# Mutating a minibinder against a LURP-one-related protein

The target was a LURP-one-related family protein from Bacillota, possibly a single domain of it: MKLYIKQKVFSIGEKFNVVDEYGETHFSVEGSFFRIPKQFLIYDRNNVQVATIDRQMFRLLPRYDIHCDNGPTITIKREFTFFKMKFVIEGVDWFFQGDFLDHNYDVLTGNQPIMQLRKHWFTWGDSYELKIDKAENALLSLCIAIVVDSEIERDRTSSSSSSSN

The starting minibinder had 86 residues: SLEKYGGEPYSLFPNDPELSIEVARDKNGKYHALLVEAQGDEVPVSGDTFEDALYMILAVLRFAGDERAEPYIREVNRMIERLAAQ

Folding the sequences together gives this model.
């Protein structure tokens, strides 16, 4: 299963659609605009809310809780690092692999690939391709991709506001 | 815990119930810092000097990216400035 997200609309605080290879909408995502803590709401093609992503407040290490309507709560924790971004997934036996800043990473369980995120270039605009092993993993895989991008954007914003001291 | 390095740890914010930041010097003269939040996360860092350990503490606080960290960041910056003025 392949899902696509335009890079232009993946930015902070905007509504965006997640489409298949035929251009049909599978999900819509609404990010909190200037809200603290950061929140994302995920809707299915019938505009029913199917997931919530909440950034935990007052944490030394960034943590995001993913609440899917019919699933357990999954937590994504960012570890403190100097060299590369590092995340741990809690609540399911899934592991990250790859380069987050280049938007080129995988999630696996044991030796089996679950999802893959890659940049996708078109003449009309840049997209991210989310390749998912099974349709049942599409919602959680989308939520994971949203969390990773939110942390990439947080790092970018922090770097551009780094001290004038 | 930093007690394994001998000596008594120096607490940057004594009696703070939300965030504990301690620094201790090991036998080789290296400074170890431990940040412990009330919710259980712990982040160890180290530096070759006390000032280096303060810069490392500052890096962790900025990594958190939370408005609650701002008062701690300001105070750690004041500590660094006082050391530079000596």
């Amino acid at each position: 299963m392949k899902l696509y997200i335009k890079q232009k609309v993946f930015s902070i605080g905007e509504k965006f659609n997640v489409v298949d290879e035929y251009g049909e909408t599978h999900f819509s995502v609404e990010g909190s605009f200037f809200r603290i803590p950061k929140q994302f709401l995920i809707y299915d093609r019938n505009n029913v809310q199917v997931a919530t992503i909440d950034r935990q407040m007052f944490r030394l290490l960034p943590r995001y809780d993913i609440h899917c309507d019919n699933g357990p709560t999954i937590t994504i924790k960012r570890e403190f690092t100097f060299f590369k971004m590092k995340f741990v997934i809690e609540g399911v036996d899934w592991f990250f692999q790859g380069d987050f800043l280049d938007h080129n990473y995988d999630v696996l369980t044991g030796n089996q690939p679950i999802m893959q995120l890659r940049k996708h270039w078109f003449t009309w605009g840049d997209s991210y391709e989310l390749k998912i092993d099974k349709a049942e993993n599409a919602l959680l895989s989308l939520c994971i991709a949203i969390v990773v991008d939110s942390e990439i954007e947080r790092d970018r914003t922090s770097s551009s506001s780094s001290s004038s001291n | 815990s930093l007690e394994k390095y001998g000596g008594e740890p120096y607490s940057l914010f004594p009696n703070d119930p939300e965030l504990s930041i301690e620094v201790a010097r090991d036998k080789n003269g290296k400074y170890h810092a431990l940040l412990v939040e009330a919710q259980g996360d712990e982040v160890p860092v180290s530096g070759d000097t006390f000032e280096d350990a303060l810069y490392m503490i500052l890096a962790v606080l900025r990594f958190a990216g939370d408005e609650r960290a701002e008062p701690y960041i300001r105070e750690v910056n004041r500590m660094i400035e006082r050391l530079a003025a000596q």

All structures and binding effects described here were computed, not measured, and would need checking by experiment.

1. E37D appeared to improve predicted binding. On the binder's second strand, E37 had formed a salt bridge with target R59 and a hydrogen bond to the backbone of target L60, packing against both residues. Aspartate kept everything except the packing against R59, so the shorter side chain may simply have placed the same charge more comfortably. This variant became the reference, the design on which the next mutations were made and judged.

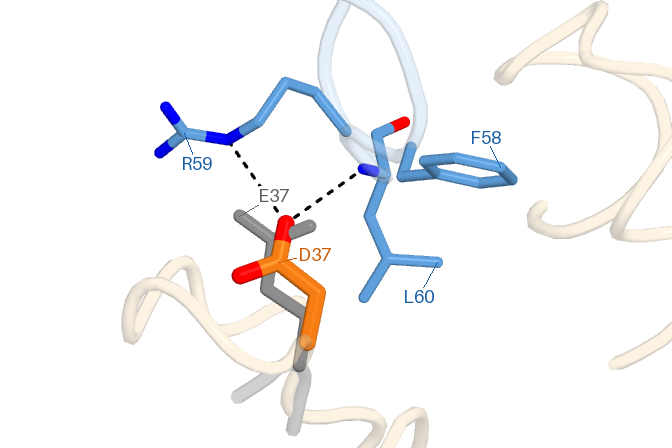
E37D beside target F58, R59 and L60, with the old side chain gray, the new one orange and target residues blue. Each close-up shows one of several predicted models, with close polar atoms joined by dashes; the text follows the consensus of the predictions, so the two can differ.

2. The V60E+F63E variant was expected to bind far more weakly than the reference. In the binder's first helix, V60 had touched target F80, while F63 lay against target L61, P62, R78, E79 and F80. No reliable bound arrangement emerged for the variant. Charges probably suited this largely nonpolar patch poorly, though neither mutation could be blamed alone. Both were dropped.

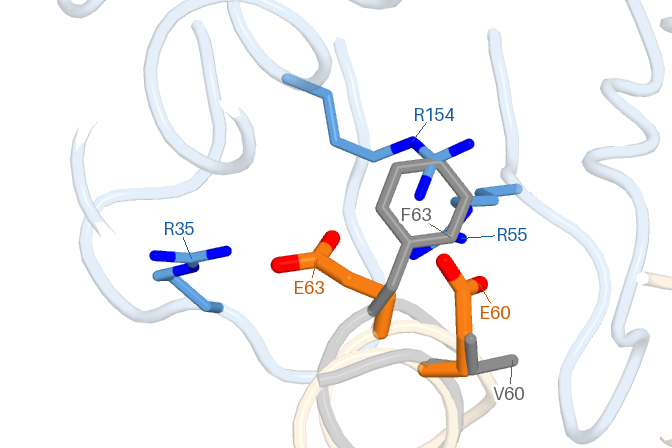
V60E+F63E with target R35, R55 and R154, the old binder superimposed on the new pose.

3. Next came F63A+A64S+R68V, and the prediction was sharply reduced binding. Binder A63 reached only target F80, giving up the ring's broad contact and a backbone hydrogen bond to target R154. Binder S64 and V68 kept their predecessors' partners, but the binder shifted and its D66 lost hold of target F58. Removing the ring was a plausible cause, although it was not tested alone. The reference stood.

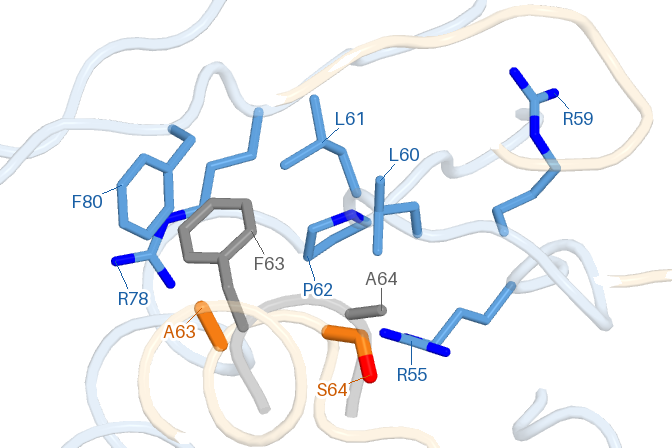
F63A and A64S with target R55, R59, L60, L61, P62, R78 and F80.

4. Consider A64V: relative to the reference, computed affinity was lowered. In the loop after the binder's first helix, alanine and valine alike packed against target L60 and hydrogen-bonded through their backbone to target R55. The contacts did not explain the decline, and alanine stayed.

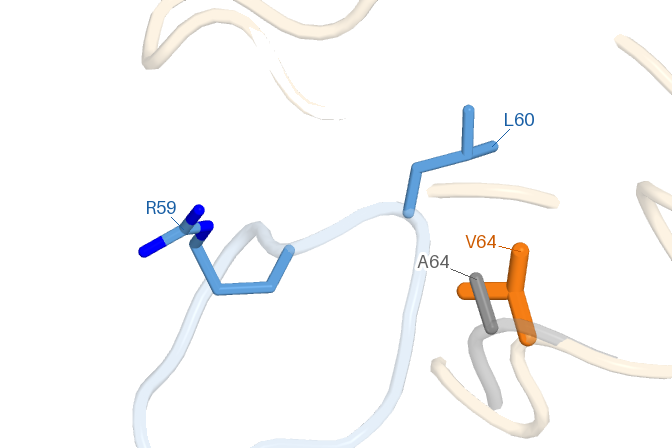
A64V beside target R59 and L60.

5. Y5R appeared to have essentially no effect on predicted binding. Neither tyrosine nor arginine made lasting contact with the target from this binder loop, so the new charge presumably had no partner there. The mutation was not kept.

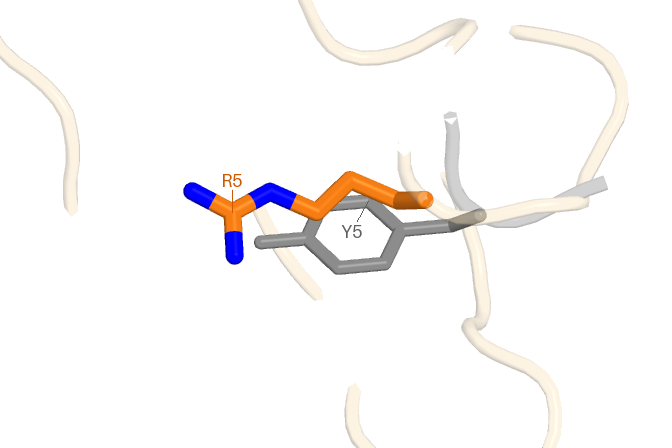
Y5R, with no target residue near enough to draw.

6. The A69W variant was predicted to bind more strongly than the reference. Alanine, in the binder's second helix, had made no lasting target contact. Tryptophan reached target F58, R59 and L60 and hydrogen-bonded to the R59 backbone, suggesting that a large ring carrying an NH donor suited this loop. Nearby, binder G65 gained a backbone hydrogen bond to target R55, and binder D66 and R68 met target M57. Packing was lost between binder F63 and target L61, and between binder D66 and target F58. A69W was carried forward.

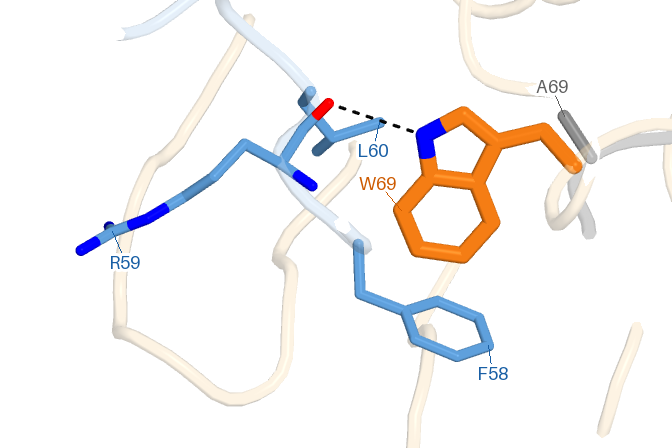
A69W beside target F58, R59 and L60.

7. For A53L+A64V, the prediction was enhanced binding. Position 53, in the binder's first helix, had no consistent target partner before or after. Binder V64 now packed against target R59, L61 and P62 as well as L60, and added a backbone hydrogen bond to target R154. Binder A59 met target F80, and binder F63 regained target L61. Since valine had hurt in variant 4, binder W69 may have seated the target loop where valine could reach it, although A53L could also have contributed. Both mutations entered the reference.

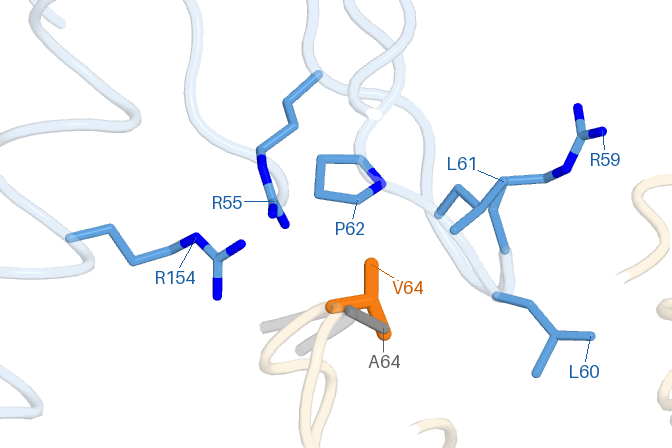
A64V with target R55, R59, L60, L61, P62 and R154.

8. With D41Q, modelled affinity fell far below that of the reference. On the binder's third strand, D41 had formed salt bridges with target R59 and R63. Neutral glutamine instead touched target L61 and hydrogen-bonded to its backbone, apparently a poor exchange for pairing with the arginines. Aspartate was retained.

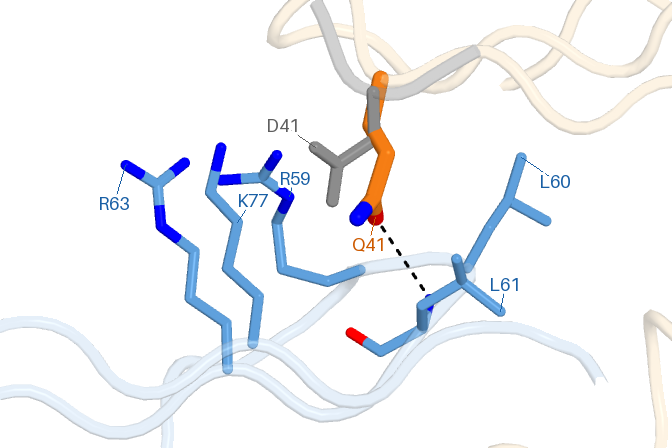
D41Q with target R59, L60, L61, R63 and K77.

9. E18M+Q39G+R68A appeared to improve computed binding. In the binder's loops, M18 touched target F58 as glutamate had, while G39 all but lost glutamine's contact with target R59. In its second helix, A68 kept target F58 but let go of M57. Nonpolar neighbours may have suited the F58 ring better than charged ones, but no single mutation could be credited. All three were carried forward.

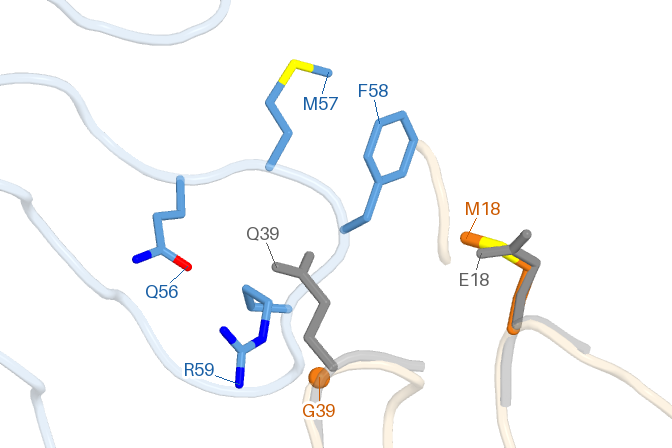
Q39G and E18M with target Q56, M57, F58 and R59.

10. The V64L variant was expected to bind much more weakly than the reference. Leucine in this binder loop still touched target L60, L61 and P62, and its backbone bonded to target R154 as well as R55. However, it lost target R59, and binder F63 lost target E79. The longer side chain perhaps fitted this small space badly. Valine stayed.

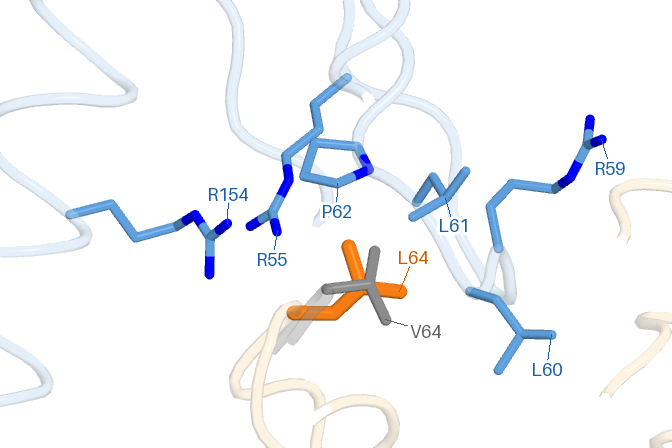
V64L with target R55, R59, L60, L61, P62 and R154.

11. E67L came next, with a prediction of roughly unchanged binding. Although this position in the binder's second helix lay between interface residues, neither side chain engaged the target consistently, so leucine presumably had nothing to bury itself against. The reference stood.

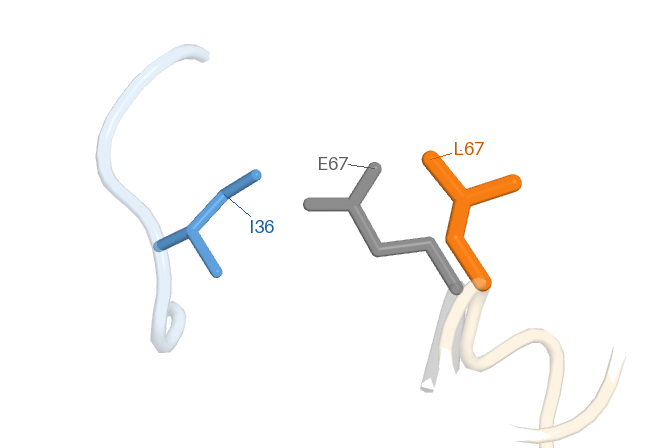
E67L with target I36.

12. Consider the reversion W69A: predicted affinity dropped far below the reference. The binder's second helix lost tryptophan's packing against target F58, R59 and L60, along with its hydrogen bond. Binder F63 also lost target L61, and binder V64 lost target L61 and P62, supporting the idea that valine's wider reach depended on tryptophan. A new salt bridge from binder D66 to target R55 evidently did not compensate. W69 was kept.

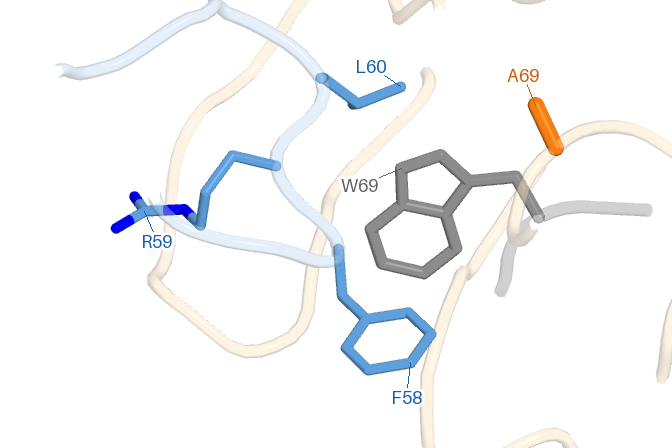
W69A beside target F58, R59 and L60.

13. D37K appeared to impair modelled binding severely. Lysine on the binder's second strand touched target F58 and L60, but lost the salt bridge to R59 and the hydrogen bond to the L60 backbone. Binder D41 picked up a bond to that backbone, while binder L35 lost target L60. A positive charge beside an arginine probably explained why lysine fared poorly where either acid had paired. D37 remained.

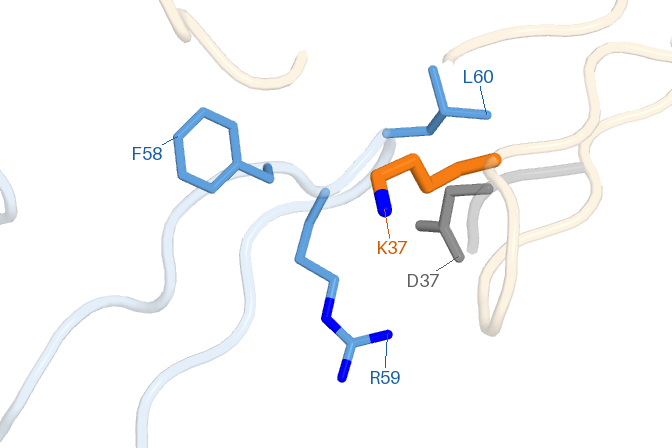
D37K beside target F58, R59 and L60.

14. The V36R variant was predicted to bind on par with the reference. Both residues only grazed target L60 from the binder's second strand. Neighbouring side chains on a strand point opposite ways, so this one probably faced away from the surface that binder D37 engaged. It was not adopted.

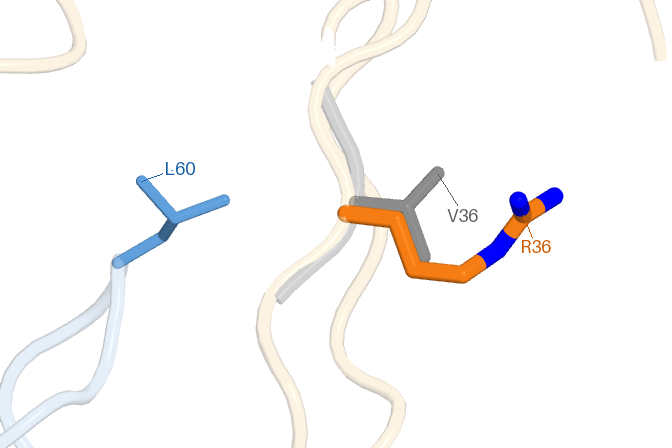
V36R with target L60.

15. For G39N+V64A, the prediction was reduced binding. In the binder's loops, N39 gained packing against target R59 and a hydrogen bond to the backbone of target F58, while A64 lost target R59, L61 and P62. Binder D37 also lost its salt bridge and packing with target R59. These losses seemed to outweigh the gains, though the two mutations could not be separated. Neither was kept.

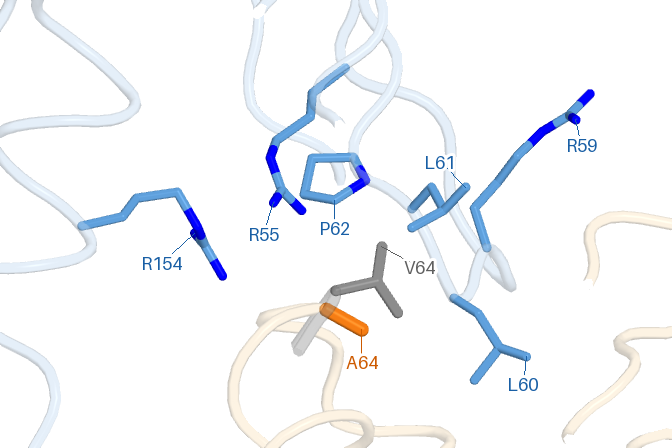
V64A with target R55, R59, L60, L61, P62 and R154.

The best design overall was variant 9, which carried E18M+E37D+Q39G+A53L+A64V+R68A+A69W. Its interface was modelled with confidence, and it was predicted to bind far better than the starting design.

Its sequence was: SLEKYGGEPYSLFPNDPMLSIEVARDKNGKYHALLVDAGGDEVPVSGDTFEDLLYMILAVLRFVGDEAWEPYIREVNRMIERLAAQ

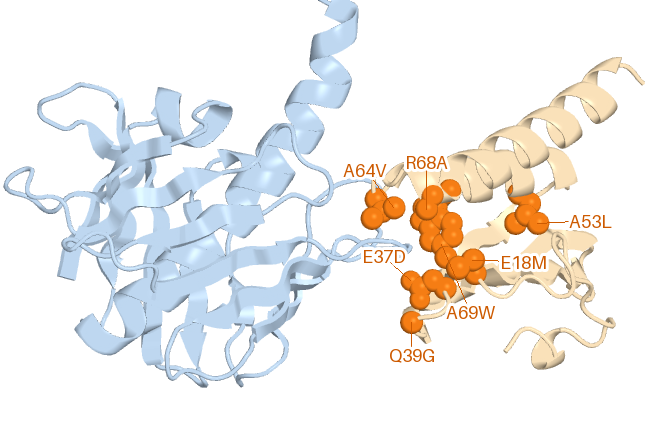
The final complex, with the target pale blue, the binder pale orange and side chains that differ from the start as orange spheres.

On this target, the predictions favored a binder that surrounded the loop from F58 to P62 with nonpolar side chains and met the nearby arginines with acids. Aspartate suited binder position 37, facing target R59 and the L60 backbone, and position 41, facing target R59 and R63. Tryptophan at binder position 69 supplied both packing and a hydrogen bond. Alongside it, valine was the preferred size at 64, clearly over leucine and less certainly over alanine. An aromatic ring at binder position 63 and a nonpolar residue at 60 covered the patch around target F80, although these were only tested in combined mutations.

The predictions argued against neutralizing binder position 41, reversing the charge at 37, placing acids at 60 and 63 together, or removing the ring at 69. The mutations at binder positions 5, 36 and 67, which scarcely reached the target if at all, offered no predicted gain.